# Designing an antibody Fv against RecX

The target is the bacterial regulatory protein RecX: MARIMELGYLDDAEYTLRRARLLAERGYGDFSIESSLEGLGLPAQMIYDALMKIREEFAEENRIAMLMEKRDGTNRQKMIRFLAGRGFPFDKILNVMGGDD

The starting antibody Fv is: VH: QVQLVQSGAEVKKPGSSVKVSCKASGGSFNKDFIGWVRQAPGQGLEWVGSVFPYVNLANYARKFQGRVTITADKSSNIAYMELTSLRFEDTAVYYCARETEYFNPETGGYSFSGLAVWGQGTTVTVSS VL: QSALTQPPSASGSPGQSVTISCTGTYNDVRYFDYLSWYQQHAGKVPKLMIFEVNKRPSGVPDRFSGSKSGNTASLTVSGLQAEDEADYYCSSLAGGNDDWVFGGGTKLTVL

Computed backbone of the complex, before any changes:
């Protein structure tokens, strides 16, 4: 019983991390990744641990920058709408988009 | 419950300027998009531009680029639209309207509602 | 010329369904994700009926629905009622020379 439950927990943790990494690579923010993993019924601690690791591998600011490069020339208000819909916090969006003109 | 109240009607001469105000009551502008839309007599709706008050970021319809300035004052919850070098064809009702963000639990991101809240409109008449 | 084309008029009898089209001149369908529909009765301010193609704000009857296919969006009014007689406008980031545009409007007449 305990050994089977241990193996099931480890399988879920590995799945959670792999899923989070895939979504981050697709350009989703941590809010969206968290919501997706919660929708699968995964434990909150596994989600938290996965997001901590993914931030180290591919910080949200870098995901935002990647998406902005793909959409160069896009209206700034359209960019804010797009990135917010991807689950990025407004403060990070504006910091990456910010810069004195 | 949130309302948008616009400044009163204006009669202007060609070549002059007009500045229309739009005050939100019952809530803050900060994370909303405020749009400006006009309608000439017997005509359809036409975008003038918009502002994101959080950082006072404005965008203008190409037709108005160079003649319009749209701003917002976060401390007073008032947005402004100023149109310069007025022409007879600028005679219209000018509306402000508010687009709010909402959290979408299916995506975990913010979506936007379209222009859900409208001001009462400000009639601007350009007449010699 | 608007980048969003609507028929100038549409009509139907009470109880019927009517569909109003809104066609963009550009093939980037991502901008249609922000497509909205507005109703305006004579002398009144516009009212949001549909946003993000097919979402209804609270208080809008479910007989109003939206859809899209390619670069054409549609507003469908089922169970047509006399109070539905109004002008209807689509609006989107449909591109072209402007970031945001309205369609030219469709006058819906209830026969």
């Amino acid at each position: 019983m305990a050994r089977i439950m241990e193996l099931g927990y480890l399988d879920d943790a590995e799945y959670t991390l792999r899923r989070a990494r895939l979504l981050a690579e697709r350009g989703y923010g941590d809010f969206s990744i968290e919501s997706s993993l919660e929708g699968l019924g995964l434990p909150a601690q596994m989600i938290y641990d996965a997001l901590m690791k993914i931030r180290e591998e591919f910080a949200e600011e870098n995901r935002i920058a990647m998406l902005m490069e793909k959409r160069d020339g896009t209206n700034r208000q359209k960019m804010i709408r797009f990135l917010a819909g991807r689950g990025f916090p407004f403060d990070k969006i504006l910091n990456v988009m910010g810069g004195d003109d | 419950q949130v309302q948008l109240v616009q400044s009163g009607a204006e009669v202007k001469k060609p070549g002059s300027s007009v500045k229309v105000s739009c005050k939100a009551s019952g809530g803050s502008f900060n994370k909303d998009f405020i749009g400006w839309v006009r309608q000439a007599p017997g005509q359809g709706l036409e975008w003038v531009g918009s502002v994101f008050p959080y950082v006072n970021l404005a965008n203008y319809a190409r037709k108005f680029q160079g003649r319009v300035t749209i701003t917002a004052d976060k401390s007073s919850n008032i947005a402004y639209m100023e149109l310069t070098s007025l022409r007879f064809e600028d005679t219209a009702v000018y509306y402000c309207a508010r687009e709010t963000e909402y959290f979408n639990p299916e995506t975990g991101g913010y979506s936007f509602s379209g222009l859900a809240v409208w001001g009462q409109g400000t009639t601007v008449t350009v007449s010699s | 010329q608007s980048a969003l084309t609507q028929p100038p008029s549409a009509s139907g009898s009470p109880g019927q369904s009517v569909t109003i089209s809104c066609t963009g001149t550009y093939n980037d369908v991502r901008y249609f994700d922000y497509l909205s529909w507005y109703q305006q009765h004579a002398g009144k301010v516009p009212k949001l009926m549909i946003f993000e193609v097919n979402k209804r704000p609270s208080g809008v009857p479910d007989r109003f629905s939206g859809s899209k296919s390619g670069n054409t969006a549609s507003l469908t009014v089922s169970g047509l009622q006399a109070e539905d007689e109004a002008d209807y406008y689509c609006s989107s980031l449909a591109g072209g020379n402007d970031d945001w545009v309205f369609g030219g409007g469709t006058k819906l007449t209830v026969l």

The site includes target helix residues F31, S32, S35, R76, Q77, K78, I80, R81, A84, G85, F90 and L94, plus loop residues N75, G87 and F88. Antibody residues carry H: or L: for the heavy or light chain and are numbered sequentially along each chain; target residues have no prefix.

All structures and binding effects here are computed, not measured. Each variant is built on and compared with the incumbent, the best design so far.

## CDR-H2 and Q77

Q: H:S50 hydrogen-bonds to Q77, while H:N59 lies against Q77 and hydrogen-bonds to N75. What does H:S50N/H:N59Y do?

A: Predicted binding is reduced, and the starting design stays. The variant cannot be placed reliably, so its contacts are unknown. Larger side chains may crowd Q77.

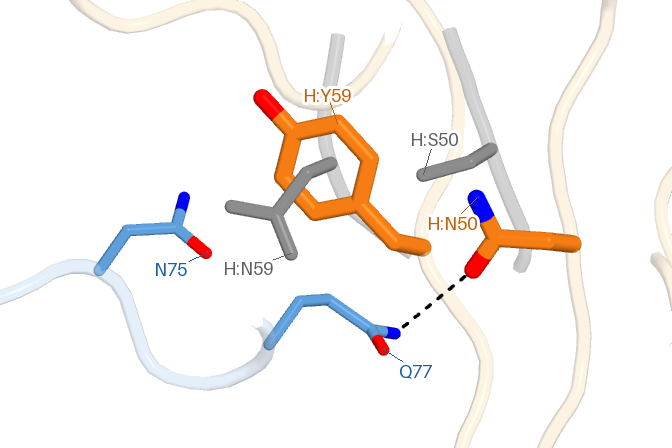
H:S50N/H:N59Y near N75 and Q77, with old side chains gray, new ones orange and target residues blue. Each close-up shows one of several predicted models, with close polar atoms joined by dashes; some don't hold up in repeat predictions, and the text doesn't count them.

Q: How does H:S50D/L:D99E fare, replacing that same serine and an aspartate with no steady target contact?

A: The pair is predicted to be harmful, again without a trustworthy structure. Both replacements tried at H:S50 are larger than serine, so space may be tight, though neither is tested alone.

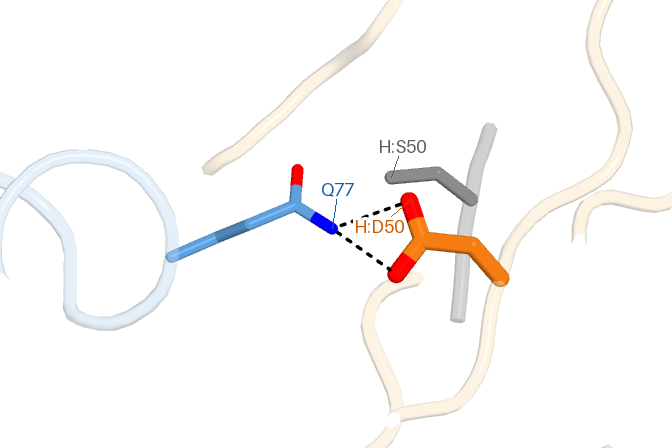
H:S50D beside Q77.

## CDR-H3 and the light-chain loops

Q: H:F112 packs against R81, A84 and F90, and L:Y34 against R81. What follows from H:F112Y/L:Y34T?

A: Predicted binding is reduced, and the binding arrangement is uncertain. The added hydroxyl may suit a largely nonpolar patch poorly, or threonine may be too short to reach R81.

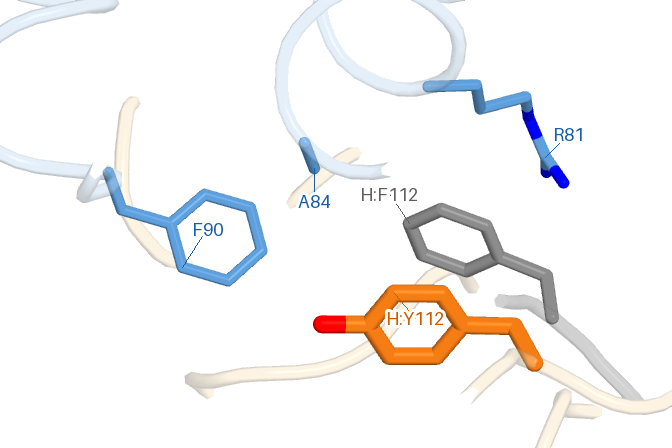
H:F112Y laid onto the earlier design's pose, with R81, A84 and F90.

Q: H:E101 grazes F90, and L:G96 has no stable contact. What about H:E101P/L:G96S?

A: Predicted binding is greatly improved, and this variant becomes the incumbent. H:P101 packs against F90, while L:S96 brushes N75. Proline plausibly suits an aromatic neighbor better than a carboxylate does and may stiffen the loop, but either replacement could contribute.

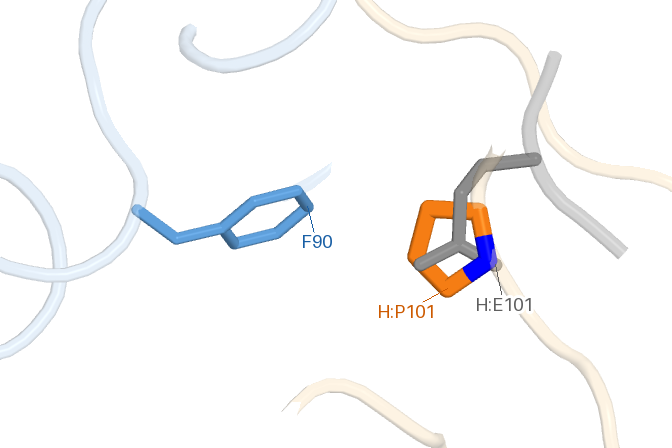
H:E101P beside F90.

Q: H:F103 rests on F31, and L:S96 brushes N75. What is the effect of H:F103I/L:S96G?

A: This is predicted to be harmful and is not kept. H:I103 has no steady contact, while L:G96 still brushes N75. H:L57 gains contact with M97, but the backbone hydrogen bonds from H:P105 to S35 and H:G108 to S32 disappear. The aromatic ring may help seat the loop, although the restored glycine could also matter.

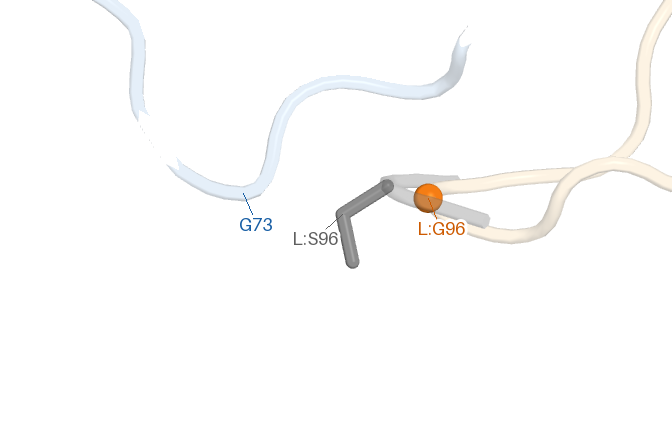
L:S96G near G73.

Q: H:Y110 packs against F31, A84 and F90 and shares a backbone hydrogen bond with A84; L:W100 lightly touches Q77 and R81. How does H:Y110N/L:W100D compare?

A: Predicted binding is sharply reduced. H:N110 keeps its A84 contacts but loses both phenylalanines, L:D100 makes no lasting contact, and L:Y34 leaves R81. The backbone bond apparently cannot make up for the missing aromatic surfaces.

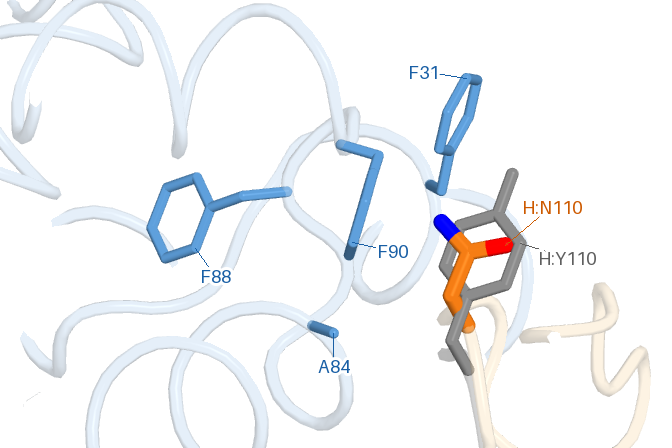
H:Y110N with F31, A84, F88 and F90.

Q: H:P105 hydrogen-bonds to S35 through its backbone, and L:L35 makes no regular target contact. What comes of H:P105K/L:L35V?

A: The pair is predicted to be helpful and is carried forward. H:K105 keeps the backbone bond, and L:V35 likewise stays off the target. These contacts do not explain the gain.

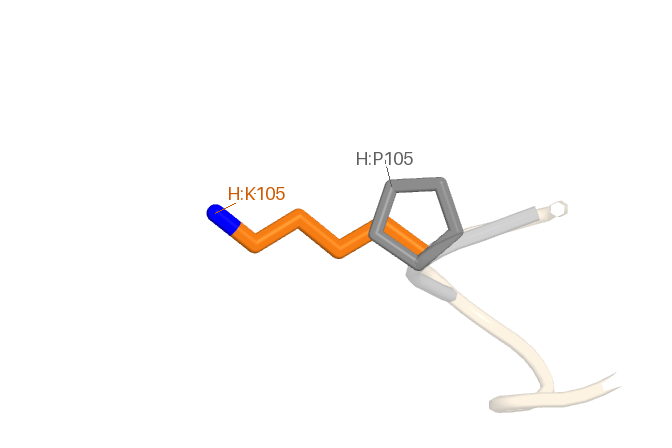
H:P105K, with no target residue close enough to draw.

## Around L94, K78 and S35

Q: H:K31 lies against F90, and H:V55 against L94. What does H:K31N/H:V55I change?

A: Predicted binding is improved, giving a new incumbent. Both positions keep their partners, while H:Y110 picks up packing against F31 and L:D98 forms a salt bridge with K78. Isoleucine may fill the nonpolar space by L94 better, but its share of the gain cannot be separated from asparagine's.

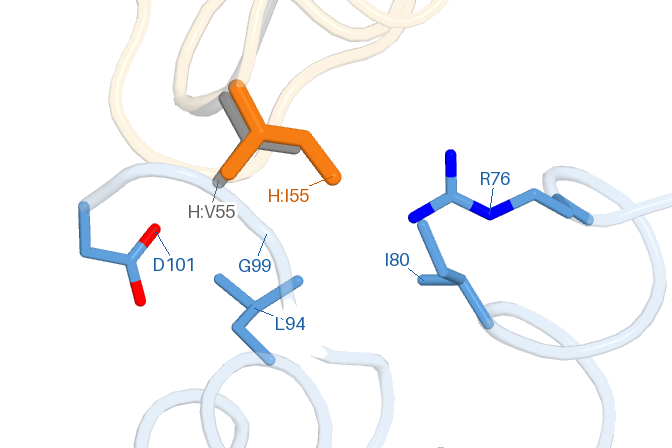
H:V55I with R76, I80, L94, G99 and D101.

Q: Neither L:R30 nor L:F32 consistently touches the incumbent's target site. What happens with L:R30G/L:F32L?

A: Predicted binding is essentially unchanged, so the incumbent stays. Neither new residue engages the target, which probably explains the tolerance. A backbone hydrogen bond from L:G95 to K78 and packing of L:D98 against N75 appear without evident benefit.

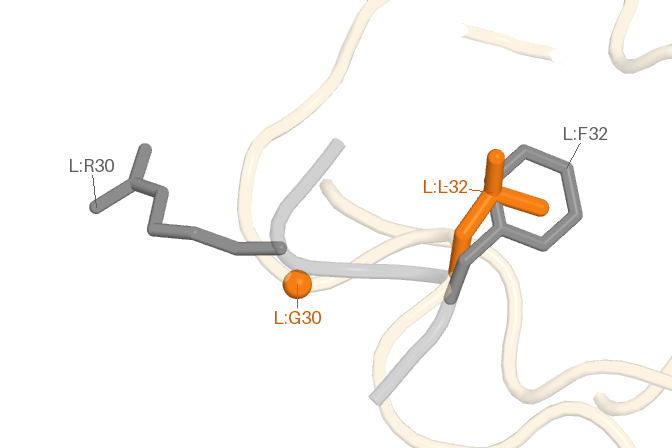
L:R30G/L:F32L, with no target residue near enough to show.

Q: The backbone of H:E106 hydrogen-bonds to S35, while L:N97 has no steady partner. How does H:E106A/L:N97D do?

A: It is predicted to be harmless, but offers no clear gain and is not adopted. H:A106 keeps the bond, as suits a contact made by the backbone, and L:D97 finds no partner. L:D98 shifts its packing from K78 to N75, and L:Y31 settles against K78.

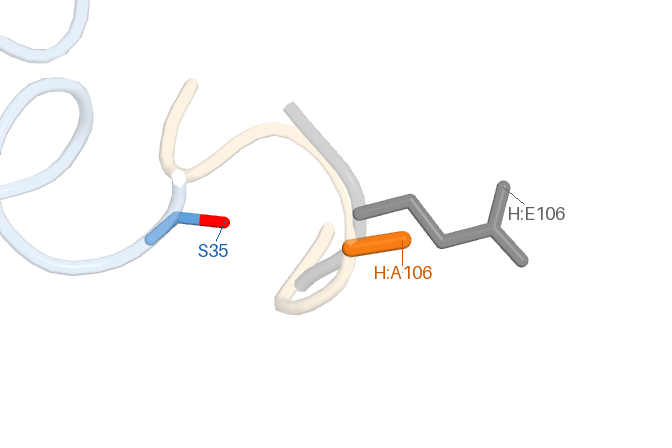
H:E106A beside S35.

Q: H:Y54 packs against L94, and L:V35 sits off the target. What results from H:Y54M/L:V35L?

A: Predicted binding is about the same, and the incumbent is retained. H:M54 also packs against L94, suggesting that a nonpolar chain can stand in for the ring. Restoring L:L35 adds no contact and has no apparent cost, hinting that H:P105K drove the earlier gain, though the accompanying methionine leaves this open.

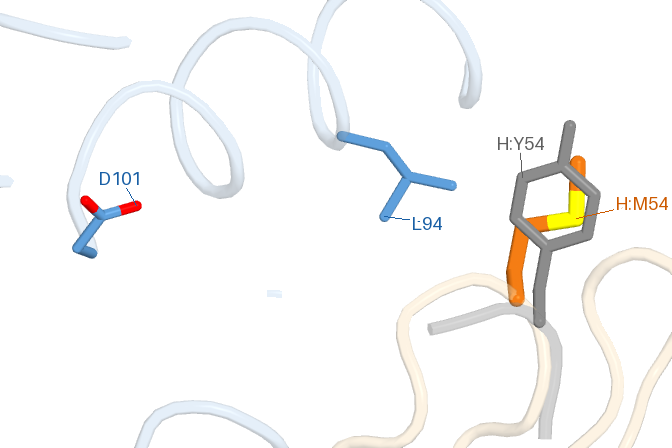
H:Y54M with L94 and D101.

## Around R81, Q77 and A84

Q: H:E99 forms a salt bridge with R81, and H:F112 covers R81, A84 and F90. What is the outcome of H:E99D/H:F112D?

A: The variant is predicted to be very harmful. Both aspartates form salt bridges with R81, but H:D112 no longer reaches A84 or F90. Extra charge pairing seems a poor trade for nonpolar packing, and neighboring carboxylates may repel each other.

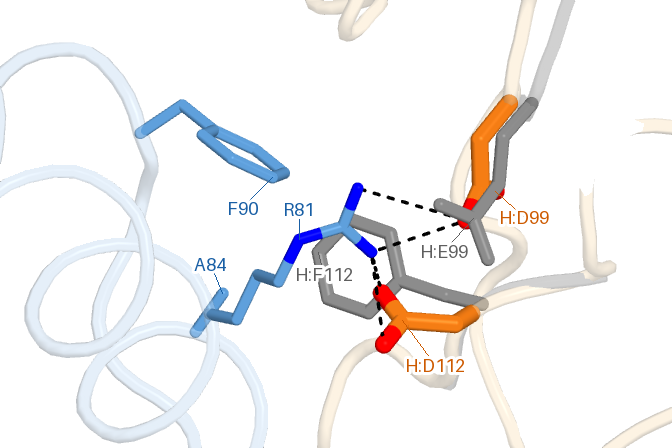
H:E99D/H:F112D with R81, A84 and F90.

Q: H:N59 hydrogen-bonds to N75 and lies against Q77, while L:Y31 just reaches K78. What does H:N59Y/L:Y31E bring?

A: Predicted binding is much reduced. H:Y59 packs against R76 and Q77 but loses the N75 bond, and L:E31 finds no stable partner. H:S50 loses its hydrogen bonds to Q77, and H:F52 leaves I80. New light-chain contacts, including a salt bridge from L:D28 to K78, do not compensate. Both variants containing H:Y59 fare worse, suggesting that its bulk disturbs this polar network.

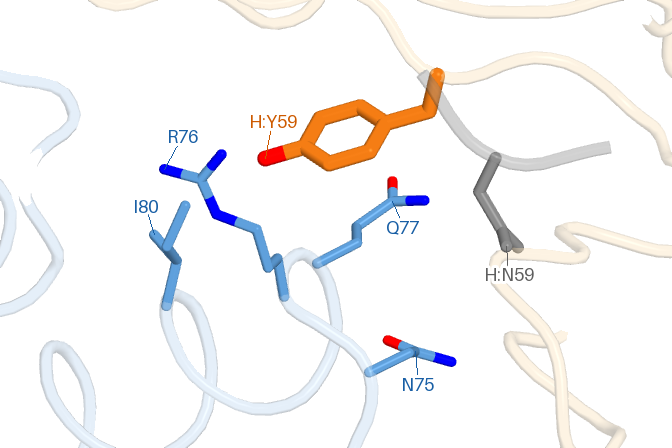
H:N59Y with N75, R76, Q77 and I80.

Q: H:G108 shares a backbone hydrogen bond with S32, and H:G109 skims A84, G85 and G87. What about H:G108H/H:G109Q?

A: Here predicted binding is strongly reduced. H:H108 packs against S35 instead of bonding to S32, and H:Q109 meets G85. The Fv shifts, taking H:F33 off I80 and R81 and breaking the backbone bond from H:S50 to Q77. Glycine probably permits a close approach or turn that larger residues obstruct.

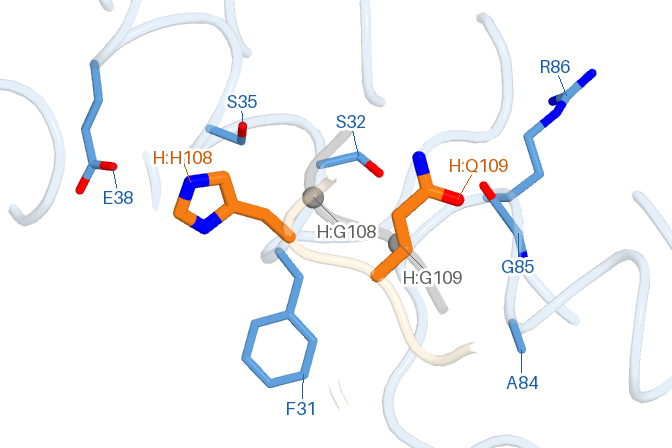
H:G108H/H:G109Q with target residues including S32, S35, A84 and G85.

Q: H:I55 packs against L94; H:Y110 contacts F31, A84 and F90 and bonds to the A84 backbone. How does H:I55S/H:Y110W fare?

A: It is predicted to be highly harmful and is discarded. H:S55 only grazes L94 and G99. H:W110 keeps the A84 contacts and hydrogen-bonds to the F88 backbone, but loses F31 and F90. The Fv moves, and H:F33 leaves Q77, I80 and R81. Serine may be too small and polar for L94, and tryptophan, like asparagine, does not reproduce tyrosine's fit.

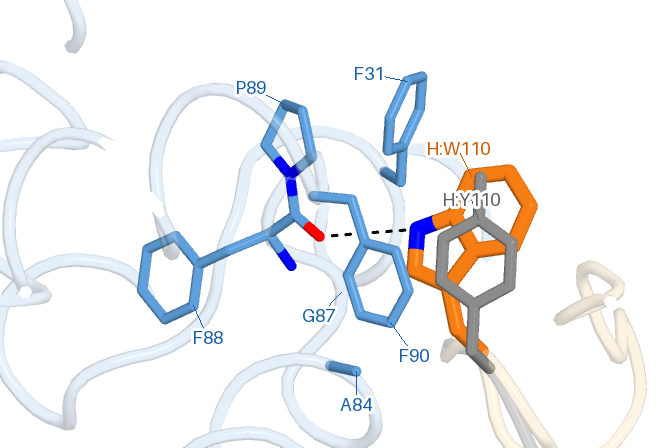
H:Y110W with target residues including F31, A84, F88 and F90.

## The interface as a whole

The best design carries H:K31N/H:V55I/H:E101P/H:P105K/L:L35V/L:G96S. Its interface is modelled with confidence, and predicted binding is greatly improved over the start.

Its sequence is: VH: QVQLVQSGAEVKKPGSSVKVSCKASGGSFNNDFIGWVRQAPGQGLEWVGSVFPYINLANYARKFQGRVTITADKSSNIAYMELTSLRFEDTAVYYCARETPYFNKETGGYSFSGLAVWGQGTTVTVSS VL: QSALTQPPSASGSPGQSVTISCTGTYNDVRYFDYVSWYQQHAGKVPKLMIFEVNKRPSGVPDRFSGSKSGNTASLTVSGLQAEDEADYYCSSLAGSNDDWVFGGGTKLTVL

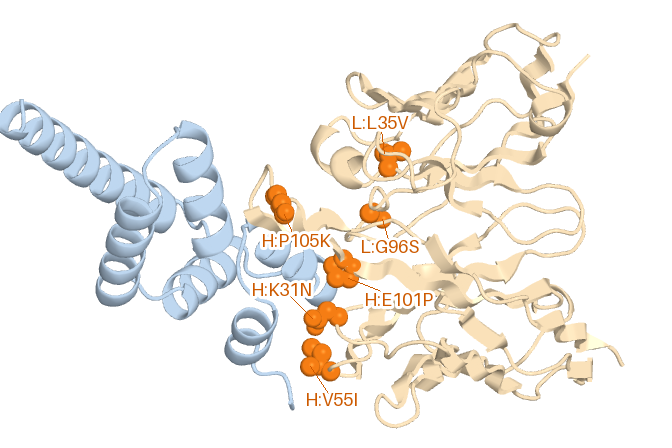
The final complex, with the target pale blue, the binder pale orange and side chains that differ from the start as orange spheres.

Because the replacements come in pairs, single-position preferences remain inferences. The predictions favor nonpolar cover for F31, A84 and F90, supplied by aromatic H:F103, H:Y110 and H:F112 together with H:P101. They also favor keeping H:F33 and H:F52 against I80, and nonpolar side chains facing L94: isoleucine at H:55, and tyrosine or methionine at H:54.

The favored polar contacts use compact H:S50 and H:N59 at Q77 and N75, and acidic H:E99 and L:D98 at R81 and K78. Along S32 and S35, CDR-H3 bonds through its backbone, allowing some side-chain variety at H:105 and H:106 while favoring glycine at H:108 and H:109. The changes to avoid are added bulk beside Q77 or at those glycines, and giving up the fitted aromatic packing for a new hydrogen bond or salt bridge.